# Side-chain substitutions in a minibinder for mouse Lithostathine-2

The target was Lithostathine-2 from Mus musculus.

Target sequence: QVAEEDFPLAEKDLPSAKINCPEGANAYGSYCYYLIEDRLTWGEADLFCQNMNAGHLVSILSQAESNFVASLVKESGTTASNVWTGLHDPKSNRRWHWSSGSLFLFKSWATGAPSTANRGYCVSLTSNTAYKKWKDENCEAQYSFVCKFRA

Starting binder sequence: MDLKEFLEKHSDNVSVIEKSGHEWYVVKLDEDRKLTALDYRGIVFVAISDKKKNKLKLMRIHSDKFEEELEKFLEEQ

Co-folded model of the target and the binder:
């Protein structure tokens, strides 16, 4: 017998598309994502995002989320070479933390990152990897960024 | 005047929240709308949310111009 009373086709494996994100933001899972094209330092960008409900610079916790964020940035038509994420090394000890406080397990470093010779302490997505890979950067660089927040 | 003084001049509903080592100002504009703001290193970051209309307005204002910009916005309400 097939899944009987708990086999509603319309609800099986549905994405959580019921999130009602404000205009300009894109929904994925339980969060809203907003590409901000203003260029700010990493610290300024994270504070900008914190003005939103539970907002921070984007944390990327899975391959699926990485693909979504890369598509969001690419489909914006931006020419930005770098886009800030919320990943940083606040104690300069190569221990990486998301500004959101999410657990750092998923990794998507570009070839040669994190640098051993020219170390950066904040992490961006790079256009030459279609925004799919990460590079450690000078935190004072002014880049566009993605905020991740709750509606 | 500073951001706190400005907001308190325009509203009786200003509160202060400490978050991430910073003082944020929260203004209840009405039942459905809220303004949050921070002055950081000469930049005033403002978010205005409207739950009824599902809108979010984001502003980044140089600290020497925030009174003019916010007054214009508040007057359009």
């Amino acid at each position: 017998q097939v899944a009987e009373e708990d086999f509603p086709l319309a609800e099986k494996d549905l994405p959580s598309a019921k999130i009602n994100c404000p205009e300009g933001a894109n929904a994925y899972g339980s969060y809203c994502y907003y590409l901000i094209e203003d260029r700010l330092t990493w610290g300024e960008a994270d504070l900008f995002c914190q003005n939103m409900n539970a907002g921070h610079l984007v944390s990327i916790l899975s391959q699926a989320e990485s693909n979504f964020v890369a598509s969001l940035v690419k489909e914006s038509g931006t020419t930005a070479s770098n886009v800030w994420t919320g990943l940083h090394d606040p104690k300069s000890n190569r221990r990486w933390h998301w500004s959101s406080g999410s657990l750092f397990l998923f990794k998507s470093w570009a070839t040669g990152a994190p640098s051993t010779a020219n170390r950066g302490y904040c992490v961006s997505l790079t256009s030459n990897t279609a925004y799919k890979k990460w590079k450690d950067e000078n935190c004072e660089a002014q880049y566009s960024f993605v905020c991740k927040f709750r509606a | 005047m500073d951001l706190k003084e400005f907001l308190e001049k325009h509203s009786d509903n200003v509160s202060v929240i400490e978050k991430s080592g910073h003082e944020w100002y929260v203004v209840k504009l009405d039942e459905d709308r809220k303004l949050t703001a921070l002055d950081y290193r000469g930049i005033v970051f403002v978010a205005i949310s409207d739950k009824k209309k599902n809108k979010l307005k984001l502003m980044r204002i140089h600290s020497d111009k925030f009174e003019e910009e916010l007054e214009k916005f508040l007057e359009e309400q």

Every structure and every effect on binding described here was computed by a predictive model, and none was measured.

## 1. Variant H22N

With H22N installed, the design was predicted to be an inferior binder. In the starting design, His22 on the binder's second strand lay against Leu47 on a target helix, whereas the smaller asparagine only grazed it. The binder's Lys19 and Ser20 also lost their hydrogen bonds to target Gln50, although Lys19 came to rest against that residue, and binder Phe45 parted from target Leu47. A short, polar amide may have covered the leucine less well than the ring had. The starting design remained the incumbent, the best design so far.

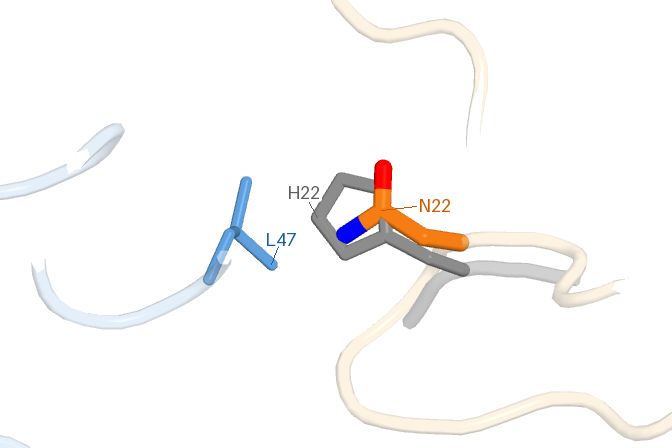
The H22N substitution beside target Leu47, with the old side chain in gray, the new one in orange and the target in blue. These views use one predicted model apiece and draw its polar contacts as dashes; the text goes by what most predictions agree on, which may be fewer bonds.

## 2. Variant F45L

With F45L, the binder's modelled hold on the target loosened. Phe45, on the binder's fourth strand, had spanned Glu44, Leu47 and Phe48 of the target helix. Leucine kept the latter two contacts and a backbone hydrogen bond to target Asn51, but no longer reached Glu44. Elsewhere, binder Tyr40 met target Gly43, and binder Arg60 lost its salt bridge to target Asp38. A broad aromatic ring probably covered this helical face better than a smaller, branched side chain could, and Phe45 was retained.

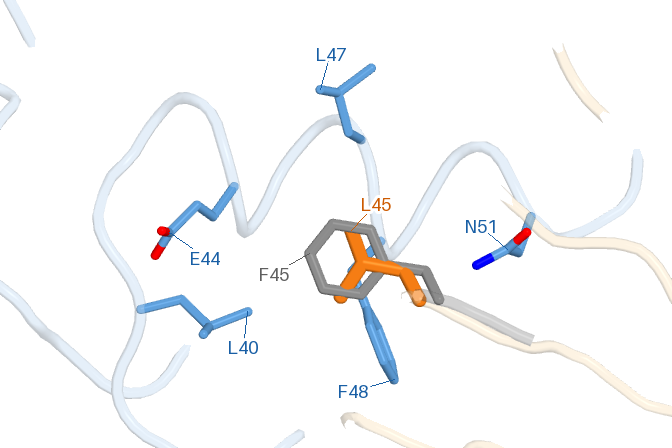
The F45L substitution with target Leu40, Glu44, Leu47, Phe48 and Asn51.

## 3. Variant L38Y

Here L38Y sharply lowered predicted binding. Leu38, on the binder's third strand, had made a hydrophobic contact with target Leu47. The tyrosine variant could not be placed on the target with any certainty, so its contacts offered no explanation. One possibility was that the rigid ring and its hydroxyl did not fit the space that leucine had occupied. The incumbent was unchanged.

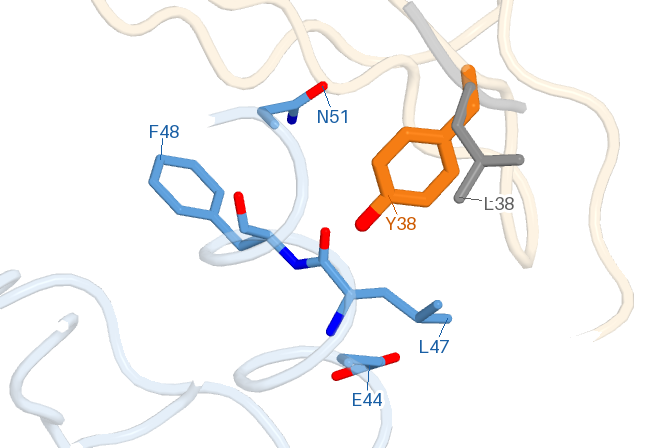
The L38Y substitution with target Glu44, Leu47, Phe48 and Asn51.

## 4. Variant W24H, M59K and D64E

Per the model, binding after W24H, M59K and D64E moved downward relative to the incumbent. Trp24, on the binder's second strand, had covered target Leu47, Gln50 and Asn51, and histidine reached only the last two. Binder position 59, on the fifth strand, merely brushed target Phe48 with either side chain, while loop position 64 had no lasting contact before or after.

Hydrogen bonds from binder Ser20 to target Gln50 and from binder Thr36 to the side chain of target Asn51 disappeared, although binder Lys19 and Thr36 settled against those target residues. Binder Phe45 traded target Leu47 for Leu40. The smaller, more polar ring at position 24 was a plausible cause, but the substitutions were not separated, and none was kept.

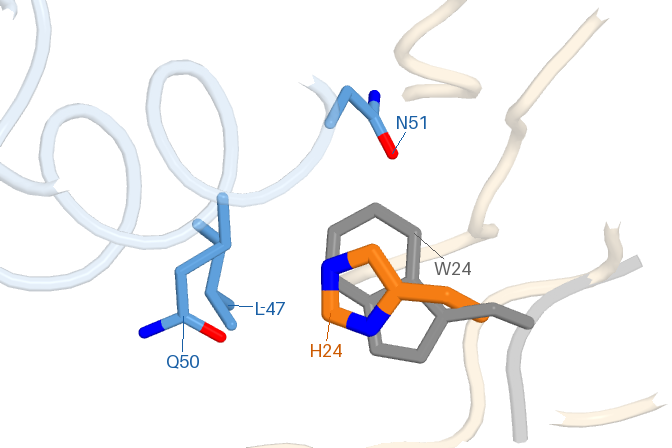
The W24H substitution with target Leu47, Gln50 and Asn51.

## 5. Variant T36S, L58P and R60V

With T36S, L58P and R60V, the binder was expected to bind far more tightly. On its fifth strand, Pro58 preserved the leucine's contacts with target Tyr34, Phe48 and Met52 and added Ile36. Nearby, binder Val60 gave up the arginine's salt bridge to target Asp38 but still touched that residue and Leu40, and it now met target Phe48. On the binder's third strand, Ser36 kept the threonine's hydrogen bond to the side chain of target Asn51 and lost the one to its backbone.

Binder Asn54 also gained a backbone-to-backbone hydrogen bond with target Glu23, and binder Lys55 leaned against the same residue. The backbone of binder Phe45 lost its bond to target Asn51.

Proline often disrupts strands because it lacks a backbone amide hydrogen, yet here compact, nonpolar side chains seemed to suit the largely hydrophobic patch around target Phe48. No single substitution could be credited. All three were carried forward in the new incumbent.

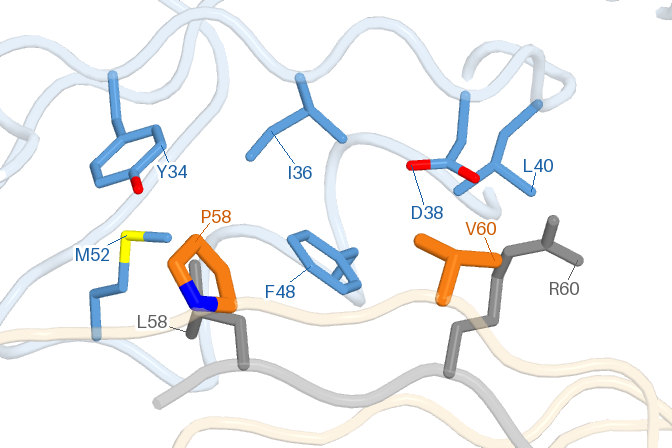
The L58P and R60V substitutions with target Tyr34, Ile36, Asp38, Leu40, Phe48 and Met52.

## 6. Variant F45L on the new incumbent

With F45L in this background, the predicted hold on the target loosened greatly. The binder's Phe45 had by now been touching target Leu40, Glu44, Leu47 and Phe48, and leucine retained only Leu47 and Phe48. Binder Leu38 also separated from target Leu47, as did binder Pro58 from target Met52. A restored backbone hydrogen bond to target Asn51 and a new salt bridge from binder Arg41 to target Glu140 did not compensate. Losses in both backgrounds suggested that the ring anchored the surrounding interface, and Phe45 stayed.

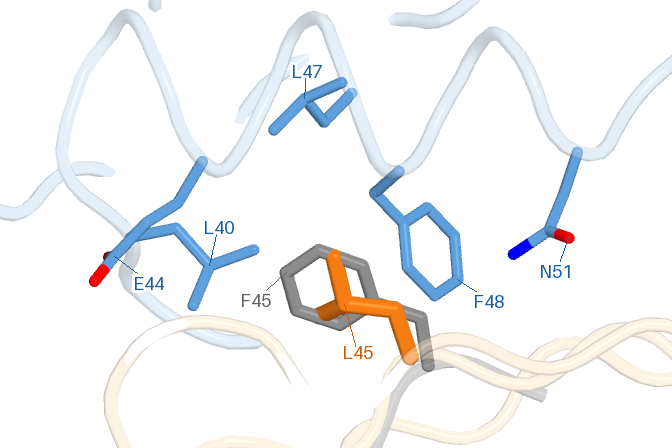
The F45L substitution in the new background, with target Leu40, Glu44, Leu47, Phe48 and Asn51.

## 7. Variant M59G

Here M59G lowered computed binding. Both methionine and glycine at this binder position made only glancing contact with target Phe48, so the contacts did not explain the loss. Glycine is flexible and forms strands poorly, and it may have unsettled the segment carrying the binder's Pro58 and Val60. Met59 was kept.

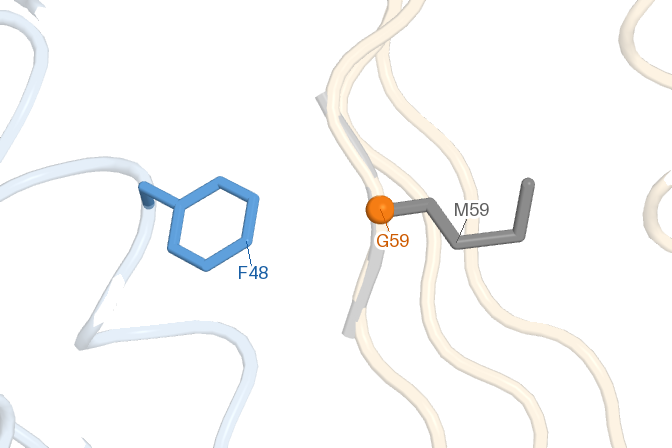
The M59G substitution with target Phe48.

## 8. Variant L38M

The L38M substitution kept predicted binding about steady. Methionine at binder position 38 rested against target Leu47, as leucine had. Taken with the tyrosine variant, this suggested that the site accepted an aliphatic side chain of about leucine's size more readily than a bulky ring. The incumbent kept Leu38.

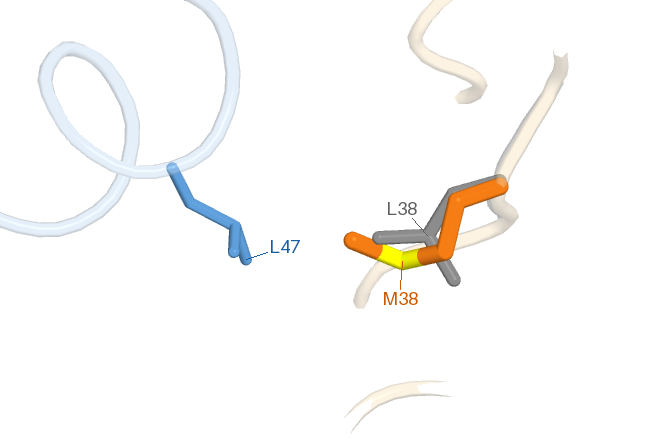
The L38M substitution with target Leu47.

## 9. Variant H22T

According to the model, H22T moved binding downward from that of the incumbent. Threonine at binder position 22 still touched target Leu47, so no lost contact accounted for the result. Like asparagine, however, threonine is smaller than histidine, which hinted that reach mattered here. The substitution was dropped.

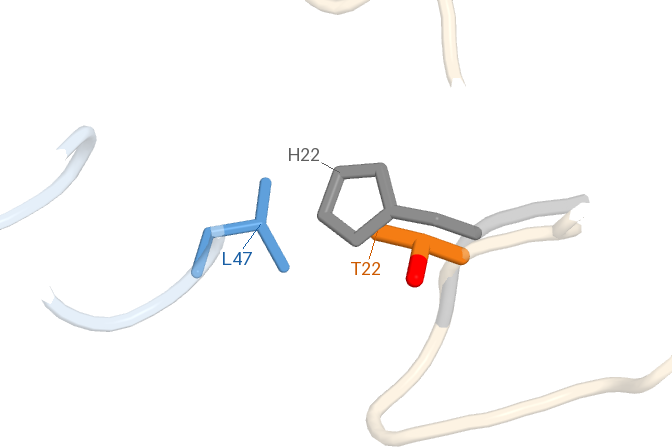
The H22T substitution with target Leu47.

## 10. Variant V46S

With V46S, the binder was expected to bind about as tightly as before. Position 46, on its fourth strand, only skimmed target Phe48 and Asn51 as either valine or serine. Neighboring side chains in a strand point in opposite directions, which may explain why a position next to the binder's sensitive Phe45 tolerated a polar replacement. The incumbent retained Val46.

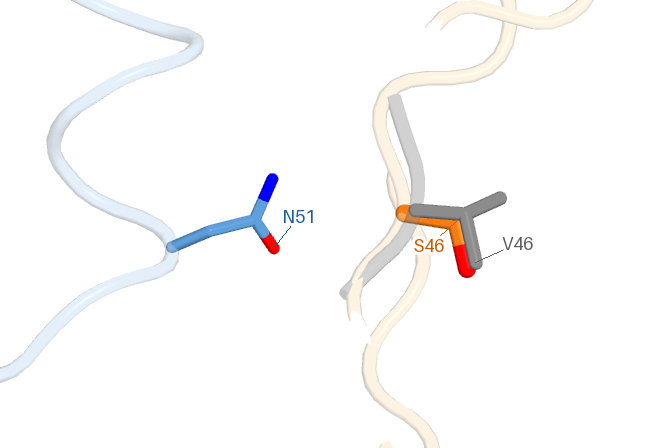
The V46S substitution with target Asn51.

## 11. Variant N54G

With N54G installed, the design was predicted to be a far inferior binder. Asn54, on the binder's fifth strand, had engaged a target loop through hydrogen bonds to Asn20 and the backbone of Cys21. Glycine, having no side chain, preserved only the backbone-to-backbone bond with target Glu23. A new salt bridge between binder Lys55 and target Glu23 did not offset the loss. The asparagine amide probably fastened this end of the interface, although added flexibility could also have contributed. Asn54 stayed.

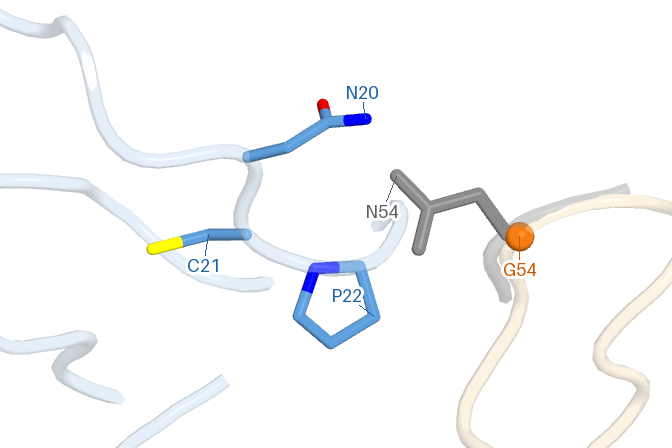
The N54G substitution with target Asn20, Cys21 and Pro22.

## 12. Variant W24F

With W24F, the binder's modelled hold tightened slightly. Its Trp24 had contacted target Leu47 and Asn51 in the incumbent, whereas phenylalanine lay against target Gln50 and Asn51. Binder Ser36 also drew up against Asn51, and the backbones of binder Ala37 and Phe45 gained hydrogen bonds to that same target residue. A smaller ring that remained nonpolar, unlike the earlier histidine, may have let the asparagine settle against the binder's strands. This variant became the incumbent.

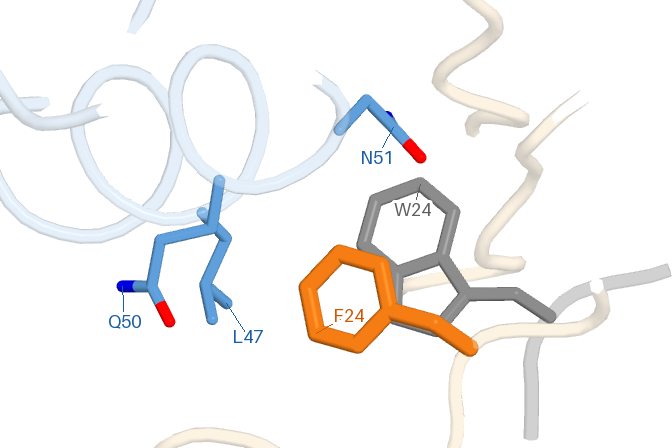
The W24F substitution with target Leu47, Gln50 and Asn51.

## 13. Variant H22E, V26I and M59K

Together, H22E, V26I and M59K kept computed binding roughly steady. Binder Glu22 maintained the histidine's contact with target Leu47. Position 26, on the binder's second strand, had no persistent target contact in either form, and position 59 remained at the fringe of target Phe48. Binder Lys19 and Asn54 gained contacts with target Gln50 and Pro22, respectively, while binder Ala47 lost touch with target Asn51. The substitutions might each have been neutral or might have cancelled one another. The incumbent stood.

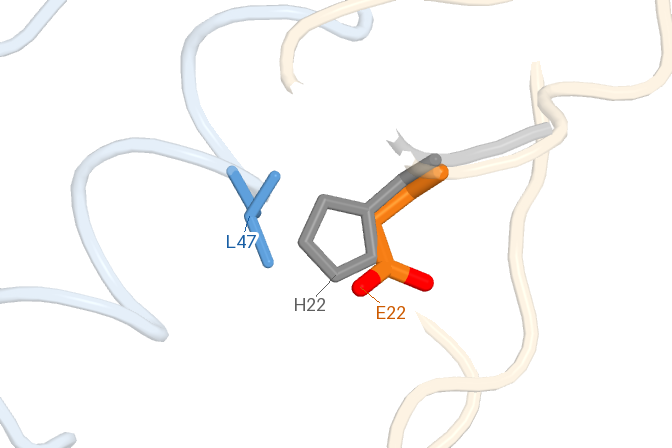
The H22E substitution of the combined variant, with target Leu47.

## 14. Variant H22E

In the model, binding after H22E alone moved slightly upward relative to the incumbent. Binder Glu22 again lay against target Leu47, as histidine had, and binder Lys19 again gained contact with target Gln50. Glutamate's two methylene groups may have reached the leucine while holding the polar end clear, which the shorter asparagine and threonine could do less easily. The comparison with the preceding variant suggested that V26I, M59K or both had masked a small benefit. H22E was carried forward.

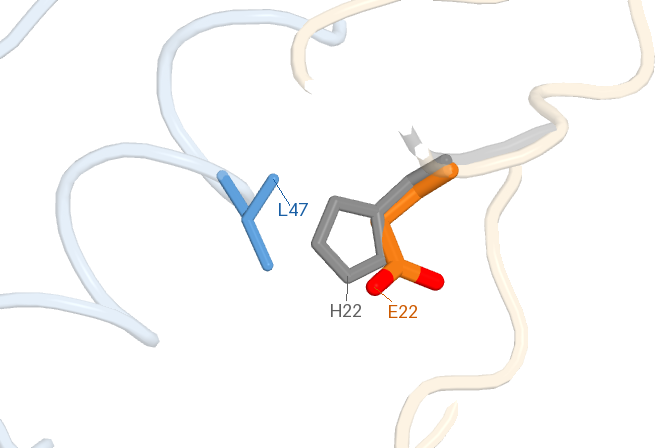
The H22E substitution alone, with target Leu47.

## What the predictions favored for this target

The best design overall carried H22E, W24F, T36S, L58P and R60V. It was predicted to bind far better than the starting design, and its interface was modelled with confidence.

Final binder sequence: MDLKEFLEKHSDNVSVIEKSGEEFYVVKLDEDRKLSALDYRGIVFVAISDKKKNKLKPMVIHSDKFEEELEKFLEEQ

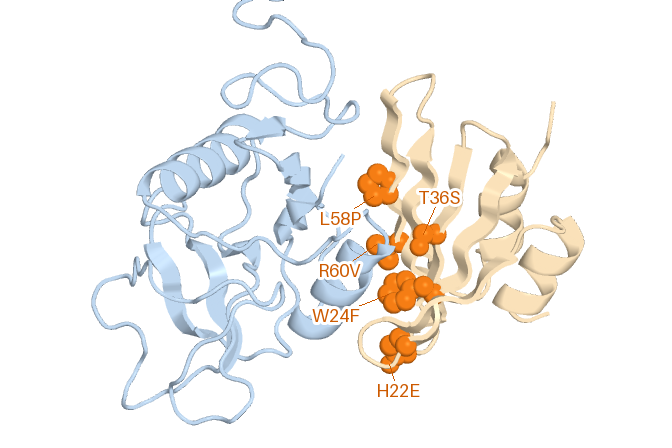
The whole final complex, with the target in pale blue, the binder in pale orange and the side chains that differ from the start as orange spheres.

Against the target helix bearing Glu44, Leu47 and Phe48, the predictions favored an aromatic ring at binder position 45 and leucine or methionine at 38. They slightly preferred glutamate to histidine at binder position 22, and phenylalanine to tryptophan at 24, where the final ring touched target Leu47 as well as Gln50 and Asn51. Those two target amides found hydrogen-bonding partners in the binder's Lys19, Ser20, Ser36 and strand backbones.

Beside the helix, the favored design met the patch of target Tyr34, Ile36, Leu40, Phe48 and Met52 with compact, nonpolar residues at binder positions 58 and 60, although these were tested only together with Ser36. The target loop around Asn20 and Cys21 favored a hydrogen-bonding side chain, asparagine, at binder position 54. Binder Tyr40 and Leu56 also lay in the interface but were never varied.

In the binder, the predictions disfavored leucine at 45, tyrosine at 38, short polar residues at 22 and glycine at 54 or 59, even though position 59 scarcely reached the target.